# Side-chain swaps in a minibinder for a Sel1 repeat protein

The target is a Sel1 repeat protein from Oceanospirillaceae, possibly a single domain of it.

Target sequence: MKYLTLKALSCLILLQINTQAVATPDYQAVIDSDQRGKCFYGYVARKTGDHTSAIRIFEDCIARWQDGYSYIGLAQIYETGVGVQKDLAYANTLLRTAAELEGGYASLAKYNYALNLFEGKGVEANPDLAWQWMRLSAEDGFTPALEYLKLKGAP

Starting minibinder: MSFLEALKKVFDKMVKVARKYKGNRKKARKIMRKHFEKFAKKQPGASEEFLEDLFEEIVDFIRNLD

Predicted structure:
């Protein structure tokens, strides 16, 4: 759900709600912070168009805490190629690593990695492995995975 | 007050609400929404879609902090 909201972020969002009326945020103090809550600001930097700061925040959070939220955020950046050269293989490496962590973002990573395996998106298509990851995400209680299994009738 | 300073203030308030009402997600979300709306009214350059996405992302992020 949240992962897909990027695709809905179109020219309409701007409605010419003038980005000039919102001063361009300065993320340097966020980047320098030792508080793990800063990892959220990778999302904020990306949504406000500062892709360089978004990457720096996510990479720092991964380096410091192996932060699952930041793995997924960075994977999304490389999947879309906004602010960097698109790299689907690297994005899948990030998702696979996050999928093996603990916590709620691991469940989202399992789900997204499973979808990429179904479609062969940046990774060789492997439906059997995709079903395994999808089931693991559902076992975590991740609602989109539960709905996916219900609709598609897992093999 | 800059956007990030205002955002940090509302974020910190929402974290405190989530901790105070741990075990009652509906109540916590309702109170967090009230704080967020005060912040959002002060962001005239931000679209309603951006602000709603931001609220949902904060709520989800906080749920996964603890």
């Amino acid at each position: 759900m949240k992962y897909l909201t990027l695709k809905a972020l179109s020219c309409l969002i701007l409605l010419q709600i003038n980005t000039q009326a919102v001063a361009t945020p300065d993320y340097q103090a966020v980047i320098d912070s030792d508080q793990r809550g800063k990892c959220f600001y990778g999302y904020v930097a990306r949504k406000t168009g500062d892709h360089t700061s978004a990457i720096r925040i996510f990479e720092d959070c991964i380096a410091r805490w192996q932060d699952g939220y930041s793995y997924i955020g960075l994977a999304q950046i490389y999947e879309t190629g906004v602010g960097v050269q698109k790299d689907l293989a690297y994005a899948n490496t990030l998702l696979r690593t996050a999928a093996e962590l603990e916590g709620g973002y691991a469940s989202l990573a399992k789900y997204n990695y499973a979808l990429n395996l179904f479609e062969g998106k940046g990774v060789e298509a492997n439906p059997d492995l995709a079903w395994q990851w999808m089931r693991l995400s559902a076992e975590d209680g991740f609602t989109p995975a539960l709905e996916y299994l219900k609709l598609k009738g897992a093999p | 007050m800059s956007f990030l300073e205002a955002l940090k203030k509302v974020f910190d308030k929402m974290v405190k609400v989530a901790r105070k009402y741990k075990g009652n997600r509906k109540k916590a979300r309702k109170i967090m929404r009230k704080h967020f709306e005060k912040f959002a009214k002060k962001q005239p350059g931000a679209s309603e879609e951006f602000l709603e996405d931001l609220f949902e992302e904060i709520v989800d992020f906080i749920r996964n902090l603890d």

Every structure and outcome here is computed rather than measured, with each effect drawn from a comparison of predicted interfaces.

1. Would the p.Lys8Gly/p.Glu56Asn variant be preferred over the starting design? Result: No, the starting design is predicted to bind better and remains the incumbent. Lys8, in the binder's first helix, only grazes target Tyr41, while Gly8 makes a backbone hydrogen bond to it. Position 56, in the third helix, has no lasting target contact either way. Glycine tends to destabilize helices, which may outweigh the new bond, though the two swaps cannot be separated.

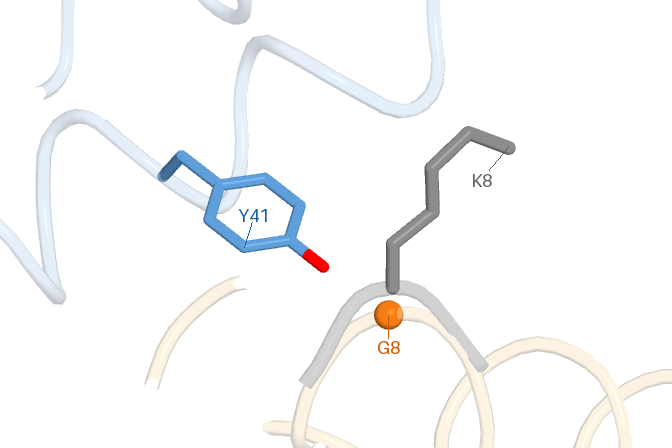
The p.Lys8Gly swap beside target Tyr41, with the old side chain in gray, the new residue in orange and the target in blue. In every panel, a dashed line is a polar contact in that particular model; the text counts only contacts that most of the models share.

2. Would p.Asp60Ser be a step backward for this binder? Result: No, it is a predicted step forward, and the variant becomes the incumbent. Aspartate and serine both just brush target Tyr105 from the third helix, and elsewhere binder Phe3 gains packing against target Pro25. Shedding a negative charge at the edge of the interface may help, but the local contacts do not explain the gain.

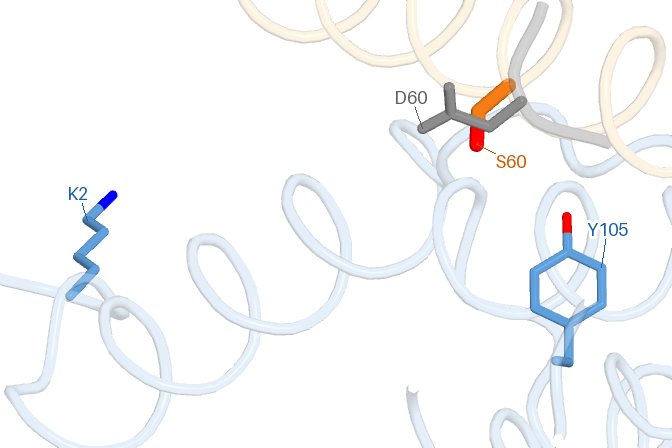
The p.Asp60Ser swap with target Lys2 and Tyr105.

3. Gain, loss or no change from p.Phe3Trp/p.Arg25Lys? Result: Essentially no change in predicted binding. In the first helix, Phe3 rests on target Pro25 and Val44; the larger Trp3 keeps Val44 and trades Pro25 for Thr48. Binder position 25, in the second helix, stays off the target. Binder Phe11 and Phe61 gain packing while Leu4 and Phe50 lose some, so the contacts seem to be redistributed without net benefit. Neither swap is kept.

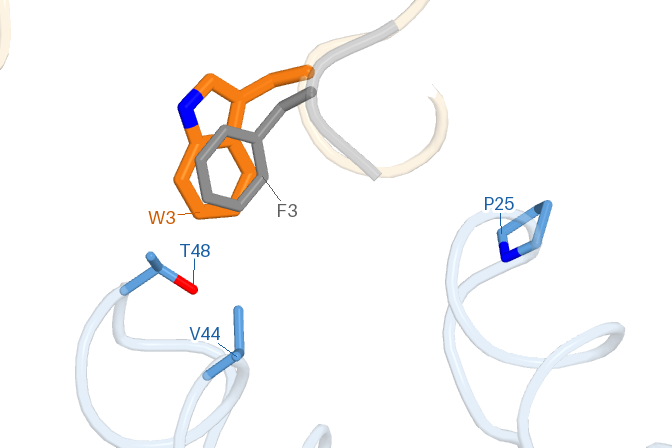
The p.Phe3Trp swap with target Pro25, Val44 and Thr48.

4. Would p.Asp53Glu/p.Leu54Ala engage the target better than the incumbent? Result: No, the incumbent is predicted to bind far better. In the third helix, Asp53 lightly touches target Tyr43 and Lys47, whereas the longer Glu53 packs and hydrogen-bonds with Tyr43 and forms a salt bridge to Lys47. Next door, however, Leu54 packs against target Phe40, which Ala54 hardly reaches. The pose shifts, and although binder Phe61 gains contacts, Phe3 and Leu4 lose some. The new polar bonds apparently cannot make up for the lost hydrophobic packing.

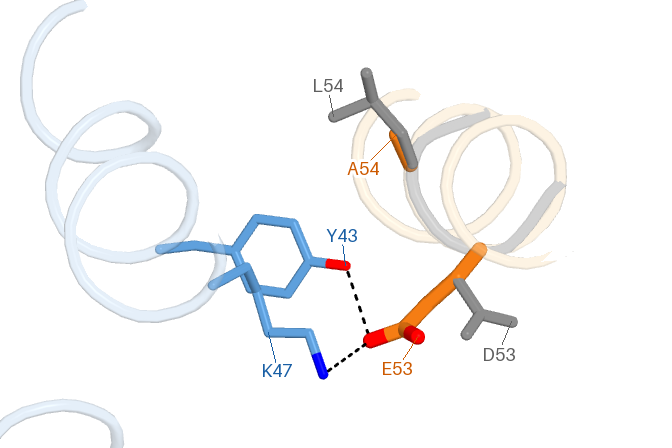
The p.Asp53Glu/p.Leu54Ala swaps with target Tyr43 and Lys47, the old binder laid onto the new pose.

5. Would p.Leu7Glu/p.Phe11Tyr set the binder back? Result: Yes, predicted binding worsens sharply. In the incumbent's first helix, Leu7 lies against target Tyr41 and Val44, and Phe11 against target Phe40. The variant cannot be placed on the target with any confidence, so it has no new contacts to interpret. Burying a carboxylate and a hydroxyl on this greasy surface is probably costly, but the share due to each swap is unknown.

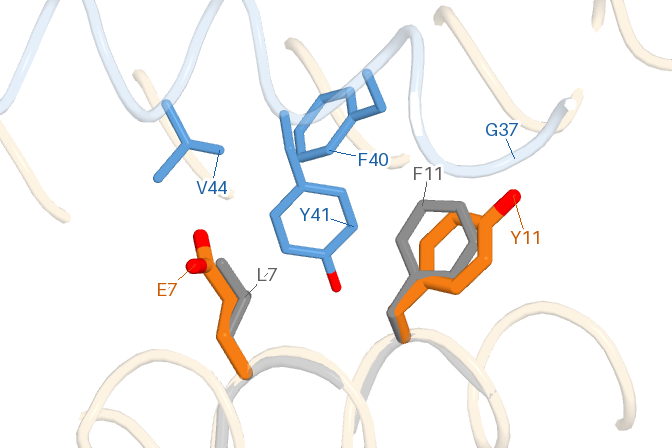
The p.Leu7Glu/p.Phe11Tyr variant laid onto the earlier design's pose, with target Gly37, Phe40, Tyr41 and Val44.

6. Gain, loss or no change from p.Ala46Leu/p.Ile58Ala? Result: A predicted gain, and both swaps pass into the new incumbent. Loop position 46 makes no steady target contact before or after. In the third helix, Ala58 still packs on target Phe40, as Ile58 did. Binder Phe61 gains packing with target Gly37 and Cys39, while binder Phe3 lets go of Pro25. The smaller, helix-friendly alanine may let the helix settle closer, although Leu46 could also contribute.

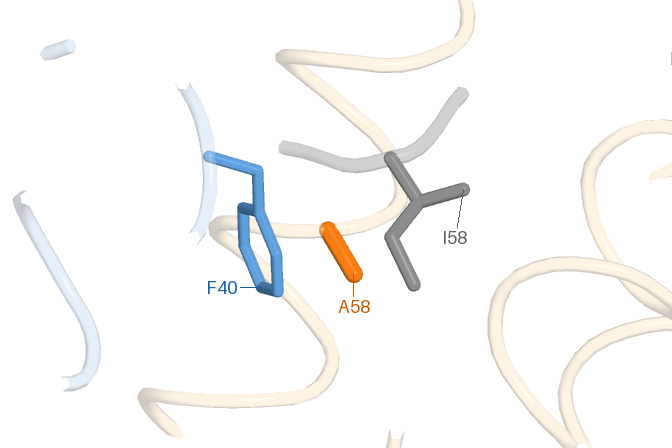
The p.Ile58Ala swap beside target Phe40.

7. Would the p.Leu4Phe/p.Glu57Val variant be preferred over the incumbent? Result: No, its predicted binding is far weaker. In the first helix, Leu4 packs on target Pro25, Tyr27 and Tyr41; Phe4 exchanges Pro25 for Val30. In the third helix, Glu57 lies along target Phe40, Tyr43 and Tyr69 and hydrogen-bonds to Tyr69. Val57 keeps Phe40 and Tyr43 but loses Tyr69 altogether. Amid other gains and losses, binder Asp53 gives up a salt bridge to target Lys47. The missing polar links are a plausible cause.

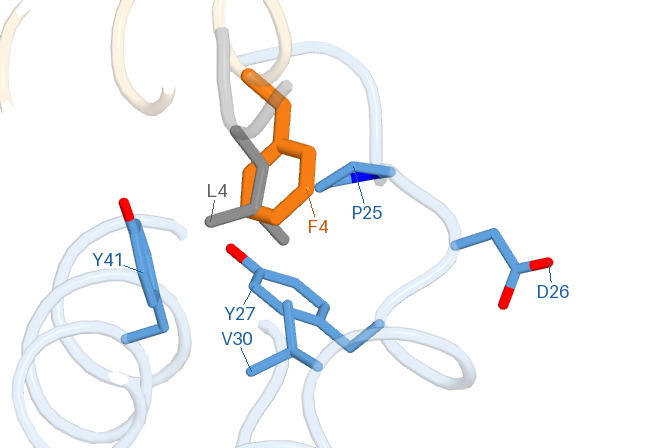
The p.Leu4Phe swap with target Pro25, Asp26, Tyr27, Val30 and Tyr41.

8. Would p.Lys8Gln/p.Asp12Asn be a step backward? Result: No, the prediction is more like standing still, and the incumbent stays. Gln8 packs against target Tyr41, which Lys8 only skims, and position 12, a turn along the first helix, has no stable contact with either residue. Glutamine suits a helix much better than glycine does, which may be why this pair is tolerated where the pair in step 1 is not.

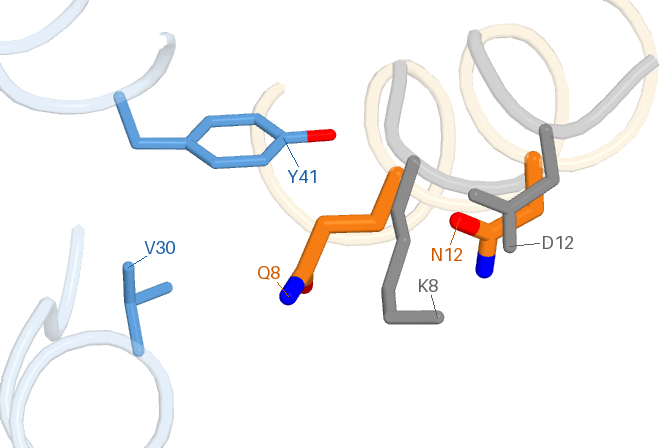
The p.Lys8Gln/p.Asp12Asn swaps with target Val30 and Tyr41.

9. Gain, loss or no change from p.Leu4Tyr/p.Glu57Ala? Result: A large predicted loss. Tyr4 keeps target Pro25 but leaves Leu4's other partners, Tyr27 and Tyr41, to pack on Val44 and hydrogen-bond to Thr48. Ala57 retains only target Tyr43, giving up Phe40 and the bond to Tyr69. As in step 7, a short side chain at 57 accompanies a heavy loss, but position 4 changes both times too.

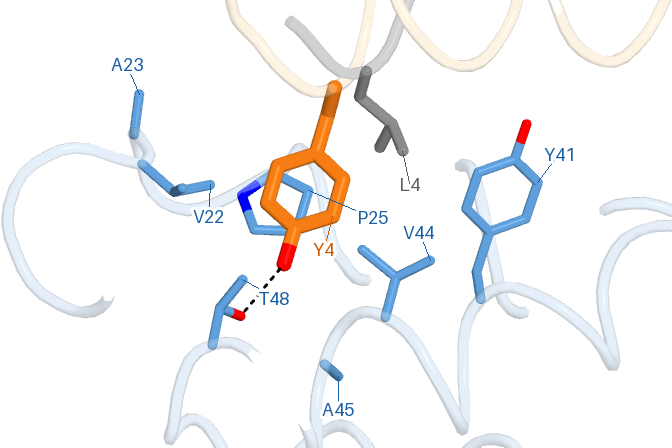
The p.Leu4Tyr swap with nearby target residues, including Pro25, Tyr41, Val44 and Thr48.

10. Would p.Leu4Phe/p.Leu65Ser be favored over the incumbent? Result: No; neither is predicted to bind better, so the incumbent holds. Phe4 keeps Leu4's partners and adds target Val30. At the end of the third helix, Leu65 grazes target Gly37 and Ser65 grazes target Tyr105. Binder Ser60 and Phe61 gain hydrogen bonds to Tyr105, while binder Phe3 and Leu7 lose some packing. Since Phe4 is tolerated here, Val57 becomes the likelier culprit in step 7.

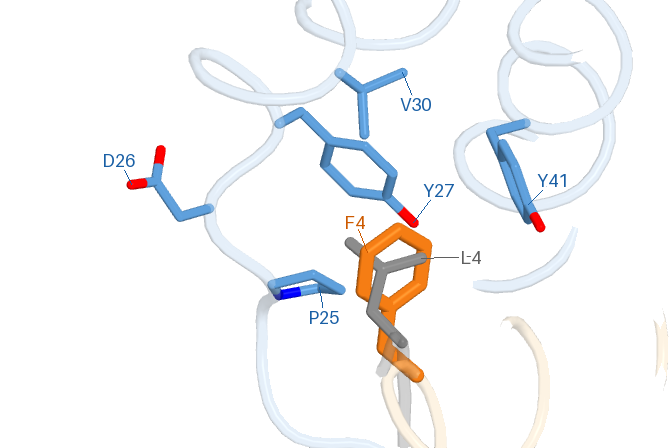
The p.Leu4Phe swap with target Pro25, Asp26, Tyr27, Val30 and Tyr41.

11. Would p.Ser47Thr cost the binder anything? Result: No, predicted binding stays about level, and the swap is not adopted. Binder position 47 sits in the loop before the third helix and forms no persistent contact with the target as either residue. Threonine keeps serine's hydroxyl and adds a methyl group that apparently has nothing to press against.

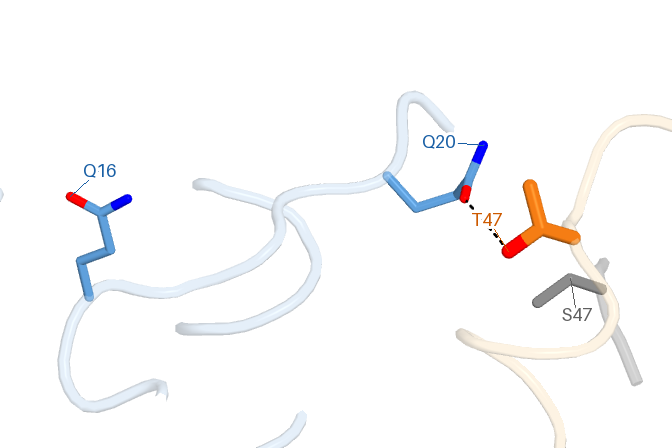
The p.Ser47Thr swap with target Gln16 and Gln20.

12. Gain, loss or no change from p.Leu65Ile? Result: No real change is predicted. Leu65 makes glancing contact with target Gly37, and isoleucine, which branches closer to the backbone, loses even that. Elsewhere, binder Leu46 and Phe50 pick up packing on target Gln20, with no net benefit. The tip of the third helix seems to contribute little, and Leu65 stays.

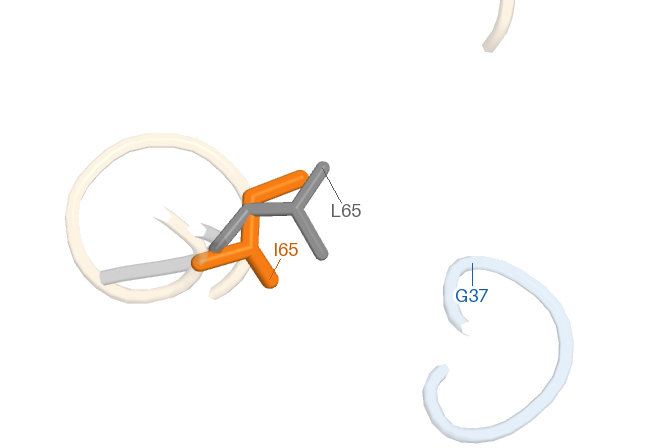
The p.Leu65Ile swap near target Gly37.

13. Would the p.Ser2Thr/p.Phe3Trp variant be preferred for engaging the target? Result: No; it and the incumbent are expected to bind about equally, and nothing is carried forward. Position 2, just ahead of the first helix, stays off the target. Phe3 now packs only on target Val44, and Trp3 spreads to Pro25 and Thr48 as well. Binder Asp53 gains packing on target Lys47, but binder Leu54 loses target Phe40. As in step 3, the larger ring fits but seems to gain ground at a cost elsewhere.

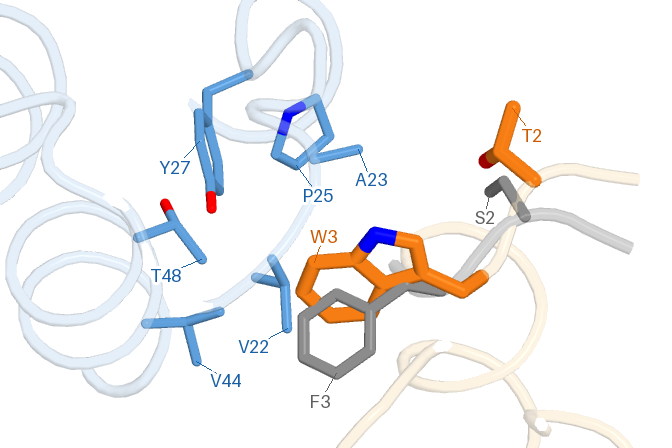
The p.Ser2Thr/p.Phe3Trp swaps with nearby target residues, including Pro25, Val44 and Thr48.

14. Would p.Glu57Arg be a step backward? Result: Yes, predicted binding worsens. Arg57 packs on target Tyr43 alone, losing glutamate's contact with Phe40 and both its packing and its hydrogen bond with Tyr69. New hydrogen bonds from binder Asp53 to target Tyr43 and binder Ser60 to target Tyr105 do not compensate. This swap isolates position 57, and valine, alanine and arginine all lose Tyr69. The site appears to want glutamate's reach combined with its ability to accept a hydrogen bond.

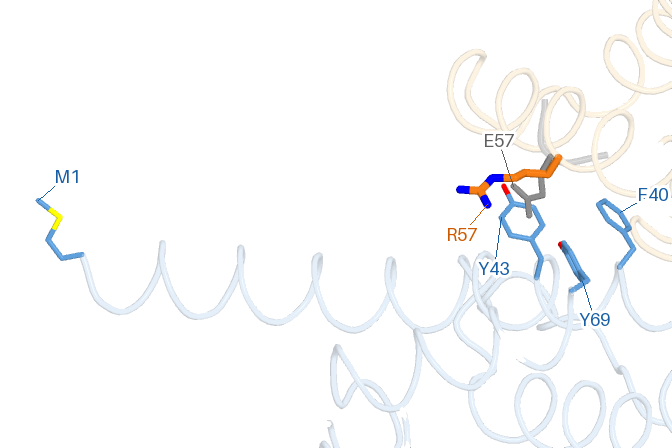
The p.Glu57Arg swap with target Met1, Phe40, Tyr43 and Tyr69.

15. Gain, loss or no change from p.Phe11Trp/p.Leu65Asn? Result: A predicted loss. Trp11 packs on target Phe40 just as Phe11 does, and Asn65 exchanges a faint touch on target Gly37 for equally faint ones on Asp67 and Tyr105. These contacts do not account for the drop. Position 65 has tolerated other swaps, so suspicion falls on the bulkier ring at 11, though it is not tested alone.

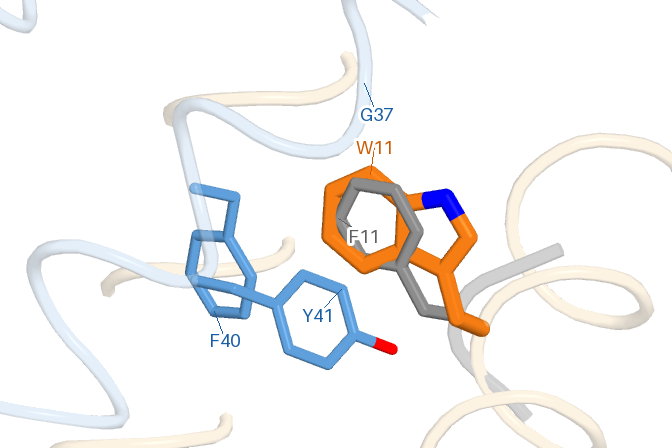
The p.Phe11Trp swap with target Gly37, Phe40 and Tyr41.

16. Would p.Leu7Trp be preferred over the incumbent? Result: No; neither has a predicted edge, so Leu7 remains. Leucine packs on target Tyr41 and Val44, while tryptophan keeps Tyr41 and trades Val44 for Phe40. Binder Leu65 also settles onto target Gly37. Set beside step 5, this suggests that hydrophobic character matters more at position 7 than exact size.

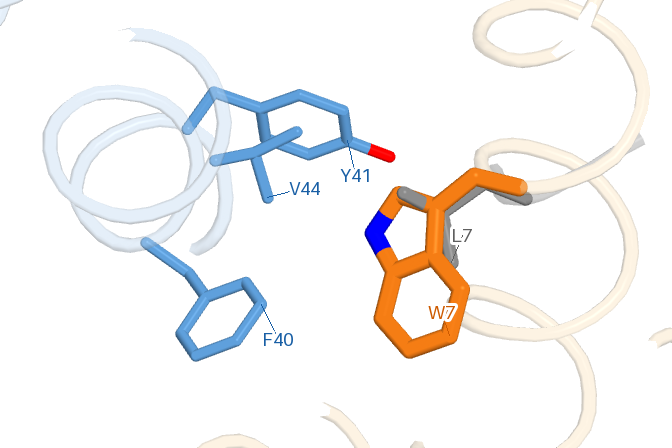
The p.Leu7Trp swap with target Phe40, Tyr41 and Val44.

17. Would p.Leu46Glu/p.Asp53Trp move the binder backward? Result: Yes, predicted binding is far worse. Loop position 46 has no steady target contact as either residue. In this incumbent, Asp53 makes a salt bridge to target Lys47 and a backbone hydrogen bond to target Tyr43; Trp53 merely leans on Lys47. Binder Phe3, Leu4 and Glu57 also lose packing. Replacing a charge pair with a bulky ring may unsettle the whole interface, but Glu46 also removes a leucine that arrived with the gain in step 6.

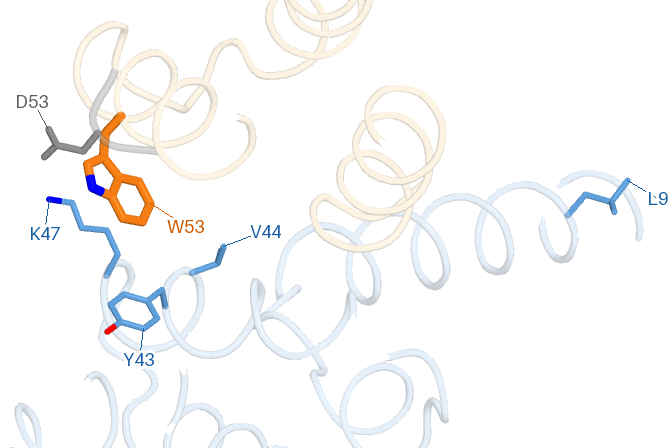
The p.Asp53Trp swap with target Leu9, Tyr43, Val44 and Lys47.

18. Gain, loss or no change from p.Leu54Met? Result: No appreciable change in predicted binding, and the incumbent stands. Leu54 packs on target Phe40, whereas the flexible Met54 packs on target Tyr43 and makes a backbone hydrogen bond to it. Binder Ser60 and Phe61 add hydrogen bonds to target Tyr105. Unlike the alanine in step 4, methionine may be large enough to keep this part of the interface filled.

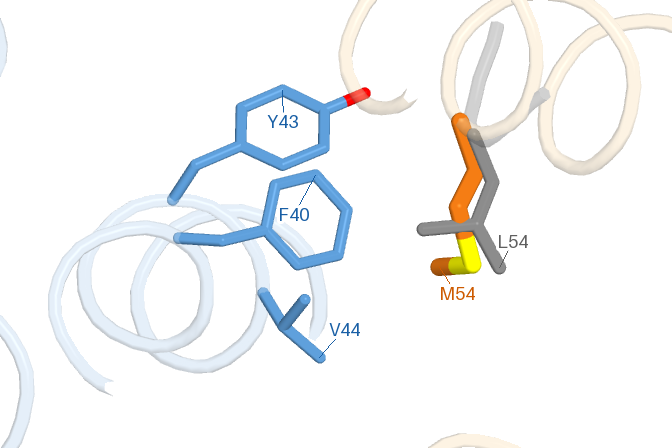
The p.Leu54Met swap with target Phe40, Tyr43 and Val44.

19. Would the p.His35Lys/p.Leu65Phe variant be preferred over the incumbent? Result: No; their predicted binding is about the same, and neither swap is kept. Position 35, in the second helix, stays clear of the target. Phe65 packs on target Arg36 and Gly37, where Leu65 only brushes Gly37. Extra contact at this rim, probably still exposed to solvent, seems to be worth little.

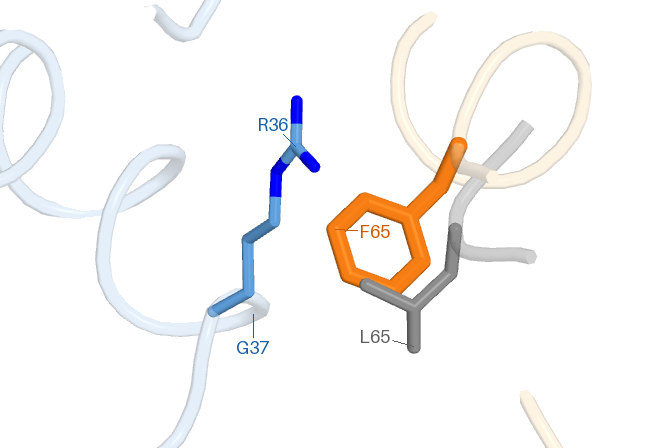
The p.Leu65Phe swap with target Arg36 and Gly37.

The best design overall is the incumbent from step 6, carrying p.Ala46Leu/p.Ile58Ala/p.Asp60Ser. Its interface is modelled with confidence, and it is predicted to bind far better than the starting design.

Final minibinder: MSFLEALKKVFDKMVKVARKYKGNRKKARKIMRKHFEKFAKKQPGLSEEFLEDLFEEAVSFIRNLD

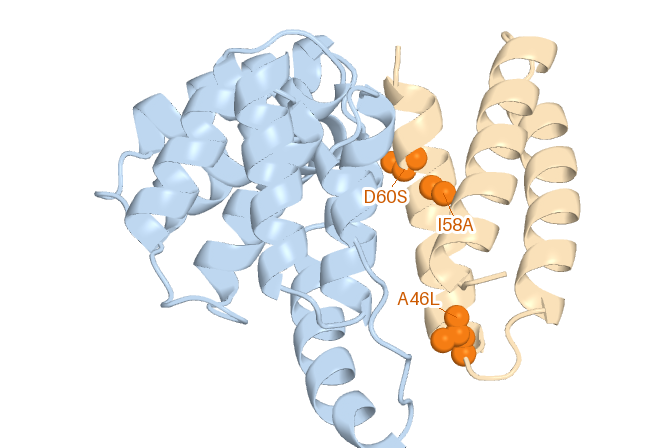
The whole final complex, with the target in pale blue, the binder in pale orange and the side chains that differ from the start as orange spheres.

For this target, the predictions favor hydrophobic side chains from the binder's first and third helices, gathered around target Phe40, Tyr41 and Val44. In the first helix, Phe3 and Leu7 cover target Val44, Leu4 and Leu7 meet Tyr41, and Phe11 rests on Phe40. In the third, Leu54, Ala58 and Phe61 converge on target Phe40, flanked by Phe50 on target Lys47 and Thr48 and by Asn64 on target Tyr105. Larger rings are tolerated at 3, 4 and 7, and methionine at 54, but none brings a predicted gain.

The predictions also favor well-placed acids: Glu57, bonded to target Tyr69, has the most direct support, and Asp53, paired with target Lys47, is worth keeping. Small residues fare well at 60, where serine helps on its own, and at 58, where alanine helps in combination with Leu46. Position 65 accepts varied side chains.

Avoid replacing Glu57 with a short or positively charged residue. On the less certain evidence of paired swaps, also avoid a charge at 7, glycine at 8, tyrosine or tryptophan at 11, a bulky ring at 53 and alanine at 54.